# Reading the interface between a nanobody and a Streptomyces SH3 domain-containing protein

The starting design is a 120-residue nanobody (VHH) that sits against a loop-rich face of an SH3 domain-containing protein from Streptomyces, touching it with all three CDRs and some framework. The structures and binding effects described here are computed, and none is measured.

Target, possibly one domain of the full protein: MACLALTVTATSTASAENVQAGVWQKDGHDFTIRAAASTSASKIATVKDPKTEVPCGASRCTRNNNGGKYTCWSGGPTDNDWLKVRWAGKTGWVAALCVDVGRL

Starting nanobody: EVQLVESGGGVVQPGGSLRLSCAASGFTVSSVKMYWYRQAAGIERELIAAIFPDGRTWYVDSVKGRFTISRDNSENTMYLQMNSLRAEDTGLYYCATDGDADSGYYVYYWGQGTLVTVSS

In silico complex, binder last:
Amino acid sequence: MACLALTVTATSTASAENVQAGVWQKDGHDFTIRAAASTSASKIATVKDPKTEVPCGASRCTRNNNGGKYTCWSGGPTDNDWLKVRWAGKTGWVAALCVDVGRL
Amino acid sequence: EVQLVESGGGVVQPGGSLRLSCAASGFTVSSVKMYWYRQAAGIERELIAAIFPDGRTWYVDSVKGRFTISRDNSENTMYLQMNSLRAEDTGLYYCATDGDADSGYYVYYWGQGTLVTVSS
């Protein structure tokens, strides 16, 4: 009983020091990891599996607030902030609004 | 500490209205992107509205013209005005934010959710 909605914040077991932030599909939409924070940058990968979680390499994702403008999908939101991620040993960037972000 | 507390959910008839509130602490609502999500039973959460620091808004097509996102900086609170409610709008409504925009980091913060039930 005490573990219900009142303990939701306590289940943020994210108090563990080694919890990493990561990203995954928002609303089931594919997202592209790019070599730089721009839609014109080379594509490193496209993540198509809704179960794939891509780590940011730290407890919070580094953000570039002044990258290239993007629109996430047809009719989706538009902004210019990007998150740094790690993919297959490489550093990449994802459009921030186009992914869900959280602790892995 | 960032906290978001939703309120204003309830039971309403089709065609009715509700106003949801998202009281924020630990940051200034006008300095960050803020969001409303909803989650119907058995499906994943859907982003339905956003408000940006510059005042721009975005809405998913299914709520355009019916829902209005806004904020009141003096009360540090975001709102969702929901009009012309339909049975399909039933769900748990969450506010969320990307936190401190000036930190150089990105972490989503979520409220606990407030339940909206649209039933005749």
């Amino acid at each position: 009983m005490a573990c219900l909605a009142l303990t939701v914040t306590a289940t943020s077991t994210a108090s563990a020091e080694n919890v990493q932030a990561g990203v995954w599909q928002k609303d089931g939409h594919d997202f592209t990891i790019r070599a730089a924070a721009s839609t014109s940058a080379s594509k490193i990968a496209t993540v198509k599996d809704p179960k794939t979680e891509v780590p940011c390499g730290a407890s919070r994702c580094t953000r570039n607030n002044n990258g290239g403008k993007y629109t996430c999908w047809s009719g989706g939101p538009t902004d210019n902030d990007w998150l740094k991620v790690r993919w297959a040993g490489k550093t990449g960037w994802v459009a921030a609004l186009c992914v869900d972000v959280g602790r892995l | 500490e960032v906290q978001l507390v939703e309120s204003g959910g309830g039971v309403v008839q089709p065609g009715g209205s509700l106003r949801l509130s998202c009281a924020a602490s630990g940051f200034t609502v006008s300095s960050v992107k803020m969001y409303w999500y909803r989650q119907a039973a058995g499906i994943e959460r859907e982003l339905i509205a956003a408000i940006f620091p510059d005042g721009r808004t975005w809405y998913v097509d299914s709520v355009k013209g019916r829902f209005t996102i806004s904020r009141d900086n003096s009360e540090n609170t975001m709102y969702l005005q929901m009009n012309s409610l339909r049975a399909e709008d039933t769900g748990l409504y969450y506010c969320a934010t990307d936190g401190d925009a000036d930190s150089g980091y990105y972490v989503y913060y979520w409220g606990q959710g407030t339940l909206v039930t649209v039933s005749s």

Numbering is sequential along each chain, with no antibody scheme. The binder's CDR3 follows the target from Arg60 to Asn65, making backbone hydrogen bonds. Binder Asp98 forms a salt bridge with target Arg63, while binder Tyr106 rests against that arginine, Leu83 and Val101. In CDR1, Lys33 pairs with target Asp79 and Asp81. In CDR2, Phe52 lies against target Asp79 and Leu97, and Trp58 covers the target's Gly75 to Pro77 segment.

Each variant is made from, and compared with, the best design so far, called the parent.

## Aromatic and charged contacts across the CDRs

The first variant combines Y35P, D98L and Y105R, and computed binding goes down sharply. In the parent, Tyr35 touches target Leu97, Asp98 pairs with target Arg63, and Tyr105 leans on target Arg60. The variant has no reliable placement, so its contacts are unknown. Any of the substitutions could hurt: proline can disturb a strand, leucine cannot form a salt bridge, and arginine brings positive charge toward another arginine.

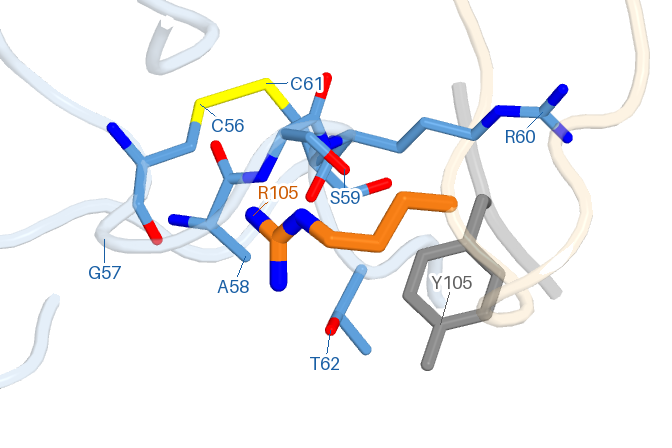
Y105R overlaid on the parent's pose beside target Cys56 to Thr62, with the old side chain gray, the new one orange and target residues blue. The close-ups each come from a single predicted structure, whose polar contacts are dashed; the text goes by what most predictions agree on, which may be fewer bonds.

With W58H, A101D and G104P, computed binding also falls a long way. The parent's Trp58 hydrogen-bonds to the backbone of target Gly75 and lies on Gly76 and Pro77, while binder Ala101 and Gly104 use their backbones to bond to target Asn65 and Arg63, respectively. No dependable complex emerges, and the three effects cannot be separated.

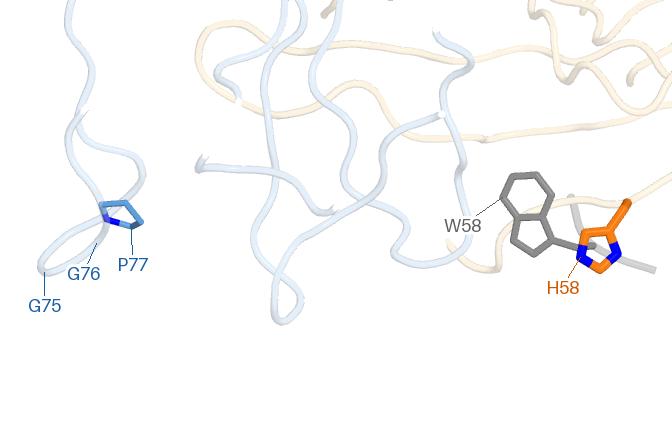
W58H beside target Gly75, Gly76 and Pro77.

Pairing F52Y with Y108L sends computed binding far down. Leucine cannot reproduce Tyr108's hydrogen bond to target Lys26, and the added hydroxyl at binder position 52 may fit poorly against target Asp79 and Leu97. Both explanations are guesses, since the variant's position is uncertain.

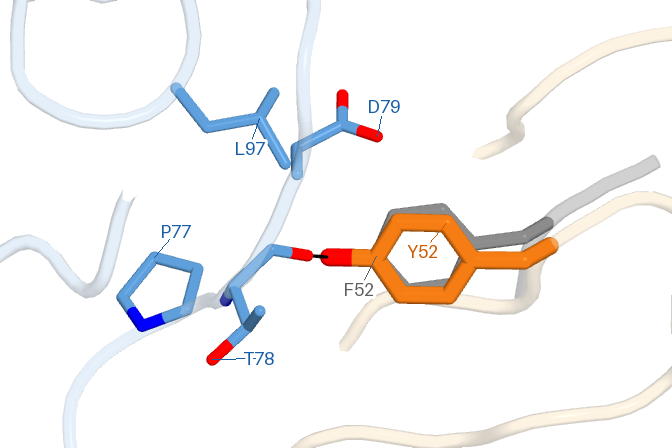
F52Y with target Pro77, Thr78, Asp79 and Leu97.

Next come K33N, W58D and Y105Q, with a large drop in computed binding. Together they remove the charge facing target Asp79 and Asp81, the indole on target Gly76 and Pro77, and the ring against target Arg60. There is no trustworthy structure to show which loss matters most.

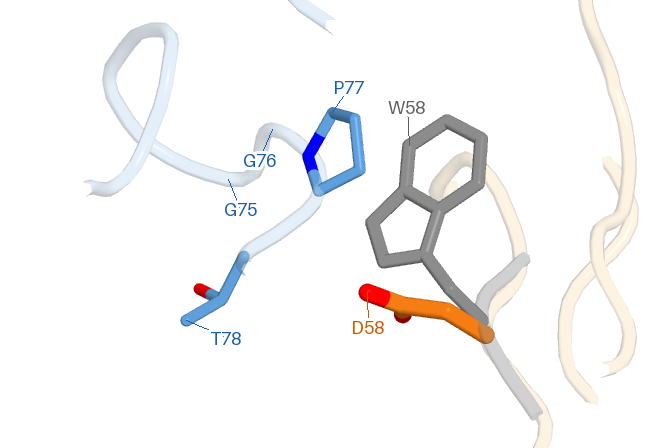
W58D overlaid on the parent's pose, near target Gly75 to Thr78.

K33R with Y105F leaves computed binding essentially unchanged. Binder Arg33 keeps the salt bridges to target Asp79 and Asp81 and presses against Asp79, though it also lies near the positive target Arg63. Binder Phe105 rests on target Arg60 as tyrosine does, suggesting that the hydroxyl is dispensable. Neither substitution is carried forward from this variant.

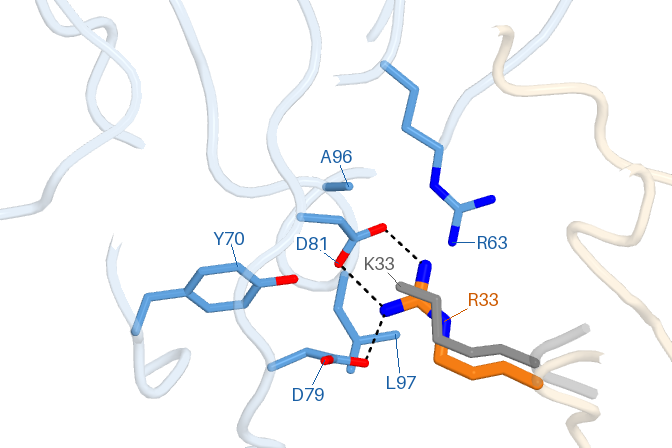
K33R among target Arg63, Tyr70, Asp79, Asp81, Ala96 and Leu97.

W58T, made alone, takes computed binding down steeply. The variant cannot be placed reliably, but the parent suggests a reason. Target Gly75, Gly76 and Pro77 offer exposed backbone and a proline ring, a good match for a broad, flat indole with an NH donor. Threonine is probably too short to cover that surface or reach the Gly75 backbone.

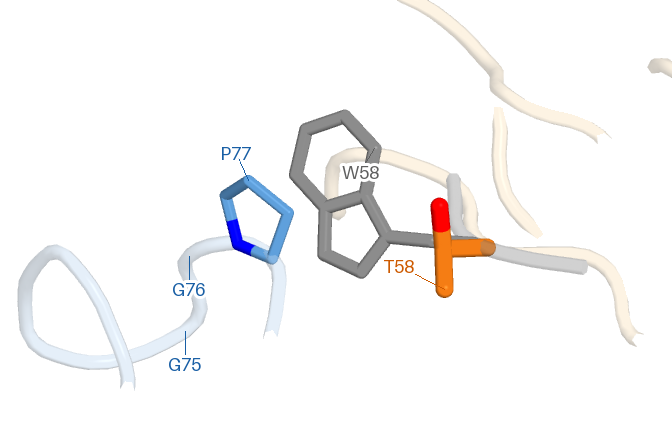
W58T superimposed on the parent's pose, with target Gly75, Gly76 and Pro77.

When G104W, Y106E and Y108M go in together, computed binding drops heavily. Glutamate puts a charge where the binder's ring meets target Leu83 and Val101, tryptophan adds bulk where the binder's backbone bonds to target Arg63, and methionine gives up the tyrosine that bonds to target Lys26. With no credible pose, all three remain suspects.

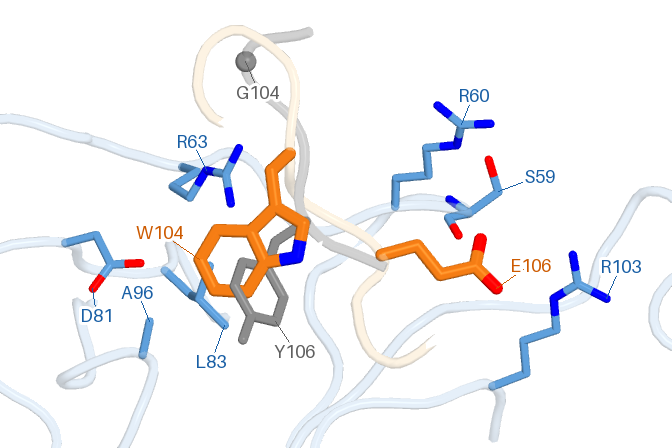
Y106E and G104W overlaid on the parent's pose, with target residues including Arg60, Arg63, Asp81 and Leu83.

The single substitution F52N lowers computed binding greatly. The parent's phenyl ring lies against target Asp79 and Leu97, whereas the variant has no well-defined placement. A small polar amide is presumably a poor partner for the leucine's hydrocarbon surface.

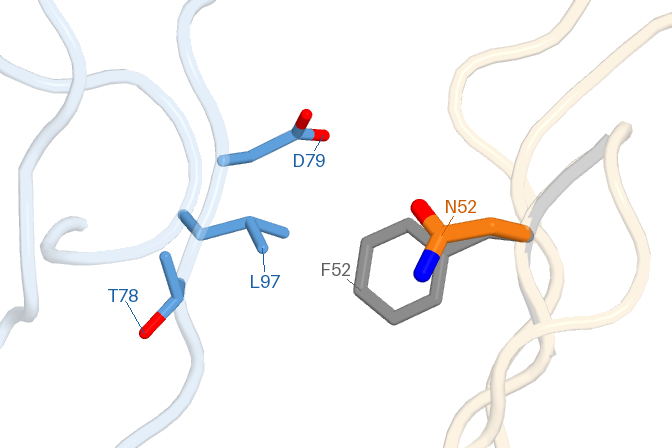
F52N set onto the parent's pose, beside target Thr78, Asp79 and Leu97.

For W58S alone, computed binding goes far down. No reliable contacts replace those with target Gly75 to Pro77. Serine and threonine thus agree: a small hydroxyl-bearing side chain does not appear to stand in for the indole.

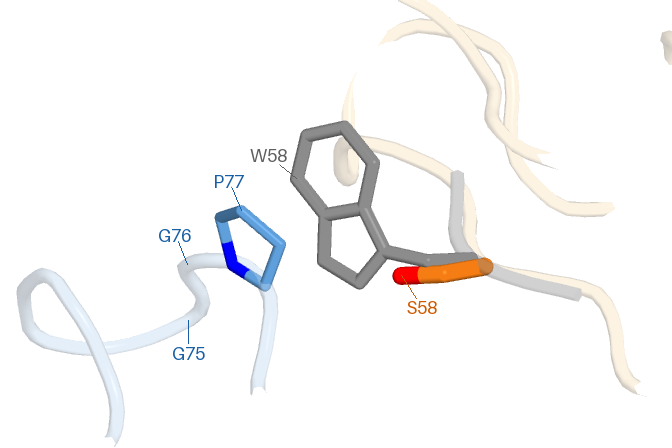
W58S overlaid on the parent's pose, next to target Gly75, Gly76 and Pro77.

## CDR3 along the target's Arg60 to Arg63 stretch

With D100S and Y106F, computed binding goes up. Binder Phe106 keeps the backbone hydrogen bond to target Cys61 and the packing against Arg63, Leu83 and Val101. Binder Ser100 only grazes target Arg63, where the aspartate makes a backbone hydrogen bond, but binder Asp98 gains such a bond. Framework Leu47 loses its bond to target Asp27.

A plain phenyl ring may suit the partly hydrophobic site better, or serine may let the loop settle differently, and this variant cannot tell the two apart. It becomes the parent.

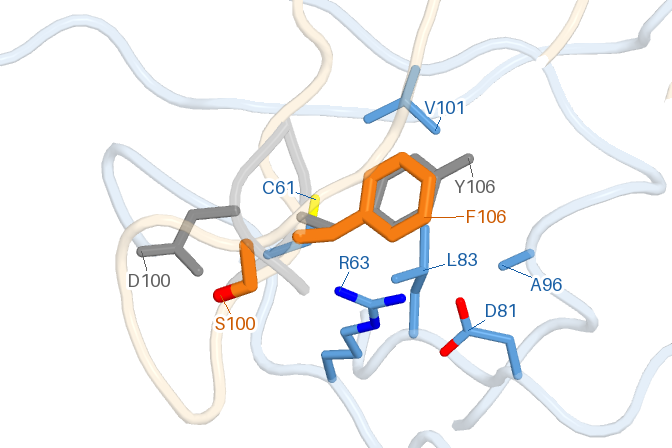
Y106F and D100S with target Cys61, Arg63, Asp81, Leu83, Ala96 and Val101.

V107E, on its own, raises computed binding. Glutamate lies against target Arg60, as valine does, and binder Tyr35 loses its contact with target Leu97, so the contacts alone do not explain the gain. A plausible reason is that glutamate keeps the packing while placing negative charge near the arginine. The substitution is kept.

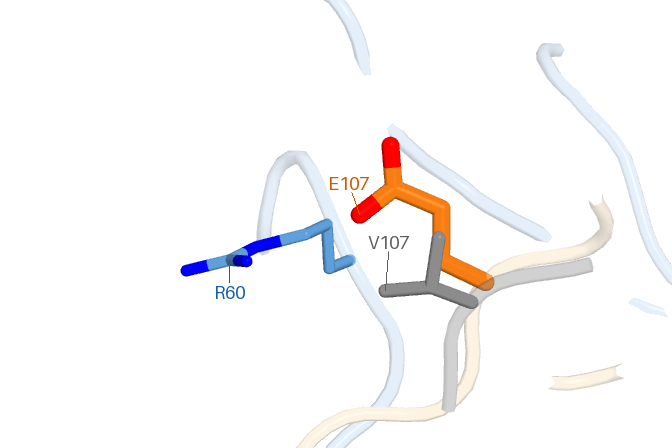
V107E beside target Arg60.

## The target's Asp79 and Asp81 patch and neighboring Arg63

K33R, P53R and G104P come together, and computed binding goes up. Binder Arg33 retains lysine's salt bridges to target Asp79 and Asp81, remains near Arg63, and now also reaches Leu97. Binder position 53 makes no lasting target contact before or after. Binder Pro104 preserves the backbone bond to target Arg63, which proline can accept through its carbonyl.

Elsewhere, binder Tyr35 returns to target Leu97 and binder Ser103 gains a backbone bond to target Asn65. Binder Asp98 is no longer close to the like-charged target Asp81. Against that, binder Arg56 loses its salt bridge to target Asp79, and Trp58 loses a hydrogen bond to the target's Gly76 backbone.

Extra packing or a stiffer CDR3 could explain the gain, but no substitution is isolated, and K33R with Y105F is neutral in the starting design. Proline is evidently tolerated at 104 here, which casts suspicion on its earlier partners, W58H and A101D. All three substitutions pass into the new parent.

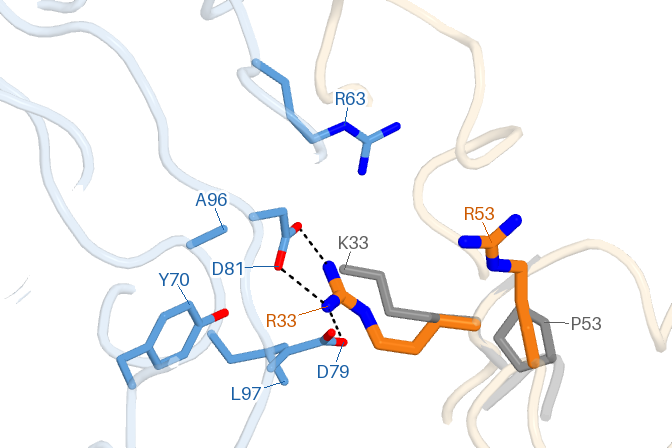
K33R and P53R with target Arg63, Tyr70, Asp79, Asp81, Ala96 and Leu97.

## The target's Gly75 to Pro77 loop and the CDR3 contacts

Combining W58H, F106Y and Y108R drives computed binding far down. The variant has no dependable pose. Histidine offers target Gly76 and Pro77 a smaller ring, and tyrosine restores a hydroxyl to the ring that meets target Leu83, Ala96 and Val101. The parent's Tyr108 only brushes target Lys26 and Val101, but arginine there could be repelled by the lysine.

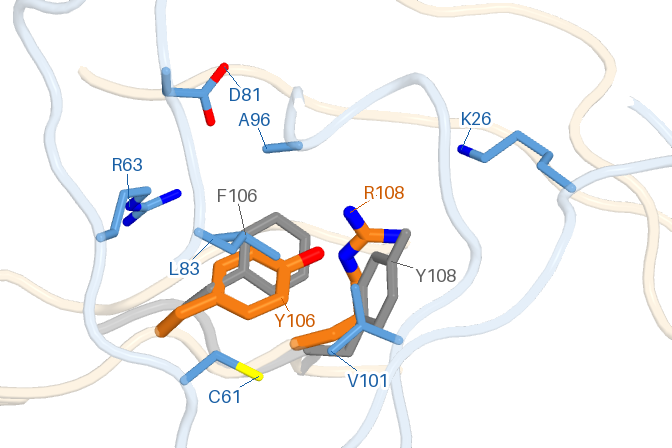
F106Y and Y108R overlaid on the parent's pose, with target residues including Lys26, Arg63, Leu83 and Val101.

After W58L and P104N, computed binding is much lower. Leucine is hydrophobic but lacks the flat face and NH that tryptophan presents to target Gly75 to Pro77. Asparagine could in principle keep the backbone bond to target Arg63, though the structure is too uncertain to say. The earlier single substitutions make position 58 the likelier cause.

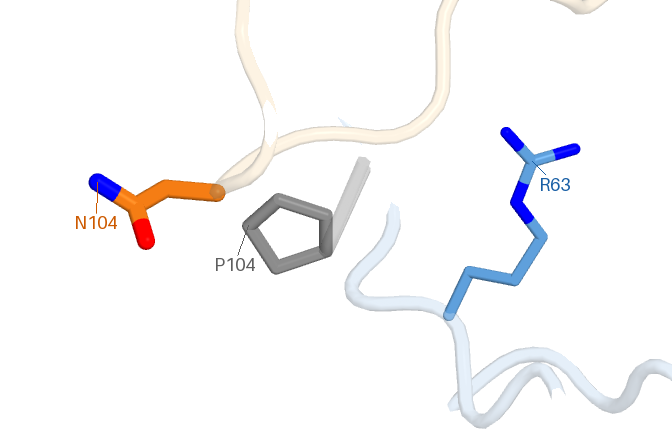
P104N superimposed on the parent's pose, beside target Arg63.

W58Y plus F106Y brings computed binding down sharply. The nanobody shifts, and Tyr58 makes no consistent contact with the target. Binder Tyr106 holds on to target Cys61, Leu83 and Val101 but no longer rests against Arg63 or Ala96. Binder Tyr35 leaves target Leu97, and Phe52 leaves target Asp79.

Binder Arg53 gains a salt bridge to target Asp79 and a hydrogen bond to Asn80, and framework Glu44 moves clear of the target's Asp100, yet these changes do not compensate. Even another large aromatic may be unable to replace Trp58, although F106Y could share the blame.

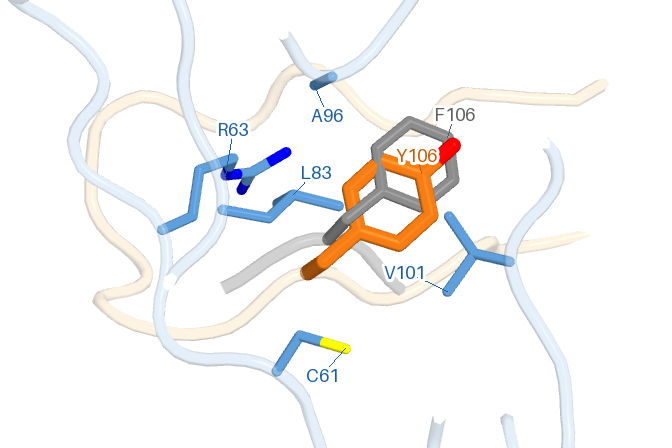
F106Y with the parent overlaid on the variant's pose, among target Cys61, Arg63, Leu83, Ala96 and Val101.

A variant carrying W58Q and Y108I shows a steep fall in computed binding. Its placement is unresolved. Glutamine can donate a hydrogen bond but has no ring to lay on target Gly76 and Pro77. Since the parent's Tyr108 hardly reaches the target, losing the indole is the more probable explanation.

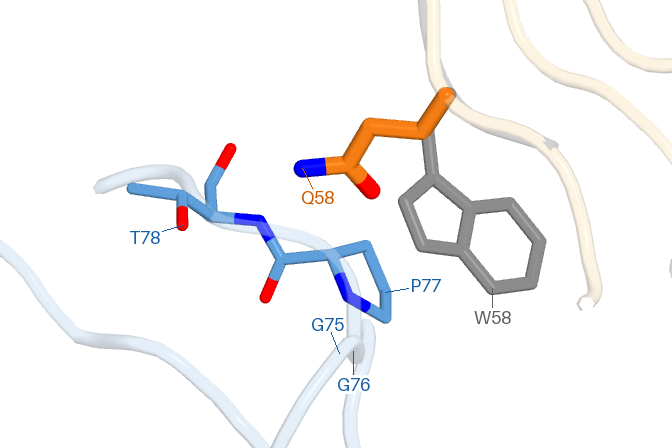
W58Q set onto the parent's pose, near target Gly75 to Thr78.

With D98E and Y105R, computed binding goes down by a wide margin. Binder Asp98 has both a salt bridge and a backbone hydrogen bond to target Arg63, whereas Glu98 scarcely contacts it despite having the same charge. Binder Arg105 still lies against target Arg60, now setting like charges together, and lacks Tyr105's backbone bond to target Arg63.

Binder Phe106 also trades packing against target Ala96 for Cys61, and framework Glu44 moves away from target Asp100. Both the lost pairing and the new repulsion plausibly contribute to the drop.

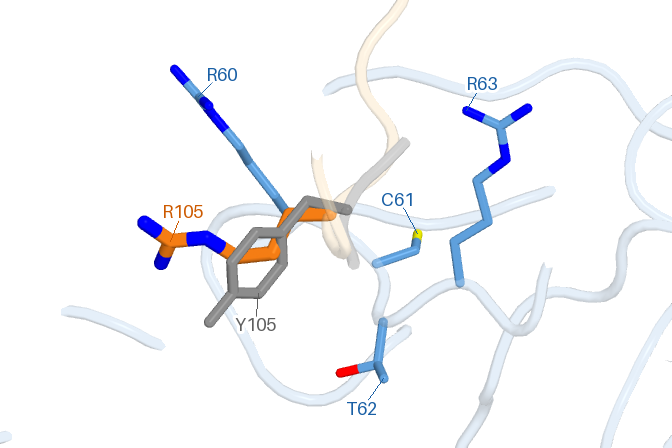
Y105R beside target Arg60, Cys61, Thr62 and Arg63.

W58T together with P104K cuts computed binding severely. No convincing pose shows whether the parent's contacts with target Gly75 to Pro77 and Arg63 survive. Lysine near target Arg63 may be unfavorable, but W58T alone causes a large drop in the starting design and could be sufficient here.

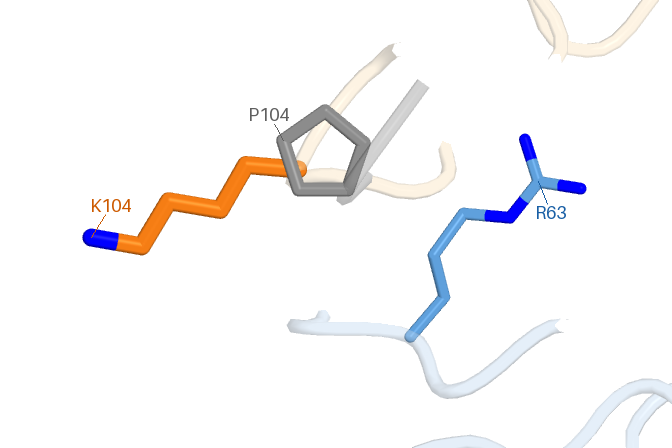
P104K next to target Arg63.

## The whole interface

The best design carries K33R, P53R, D100S, G104P, Y106F and V107E, and its computed binding is far above that of the start.

Final nanobody: EVQLVESGGGVVQPGGSLRLSCAASGFTVSSVRMYWYRQAAGIERELIAAIFRDGRTWYVDSVKGRFTISRDNSENTMYLQMNSLRAEDTGLYYCATDGSADSPYFEYYWGQGTLVTVSS

Its interface is predicted with confidence. In this structure, binder Glu107 forms a salt bridge with target Arg60, supporting the charge explanation for V107E, and binder Ser100 makes a backbone hydrogen bond to target Arg63.

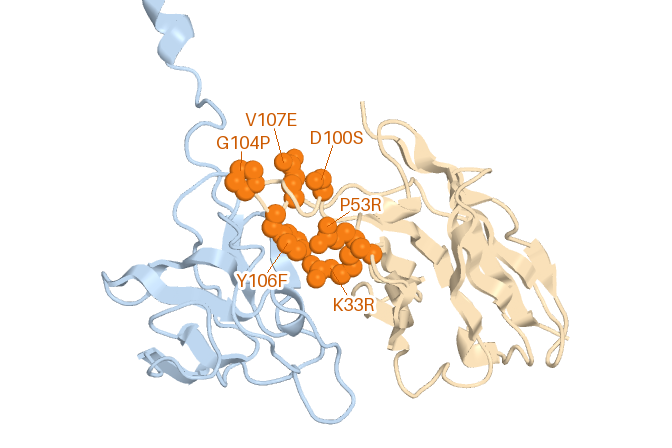
The whole final complex, with the target pale blue, the binder pale orange and side chains that differ from the start as orange spheres.

The predictions favor aromatic cover from CDR2: tryptophan at binder position 58 over target Gly75 to Pro77, and phenylalanine at 52 against target Asp79 and Leu97. Single substitutions support both choices, and every variant that replaces either residue loses much of its computed binding.

They also favor a CDR3 whose backbone bonds to target Cys61, Arg63 and Asn65, with an aromatic ring at 105 on target Arg60 and another at 106 against target Leu83, Ala96 and Val101. Binder Ser100, Pro104 and Phe106 fit this arrangement, though their individual contributions are unresolved. The preferred charges complement the target locally: a positive side chain at 33 for target Asp79 and Asp81, aspartate at 98 for target Arg63, and glutamate at 107 for target Arg60.

What the predictions disfavor most clearly is a small polar residue at binder position 52 or 58. On the weaker evidence of combined substitutions, they also argue against arginine at 105, a charge at 106, and replacing Asp98, even with glutamate.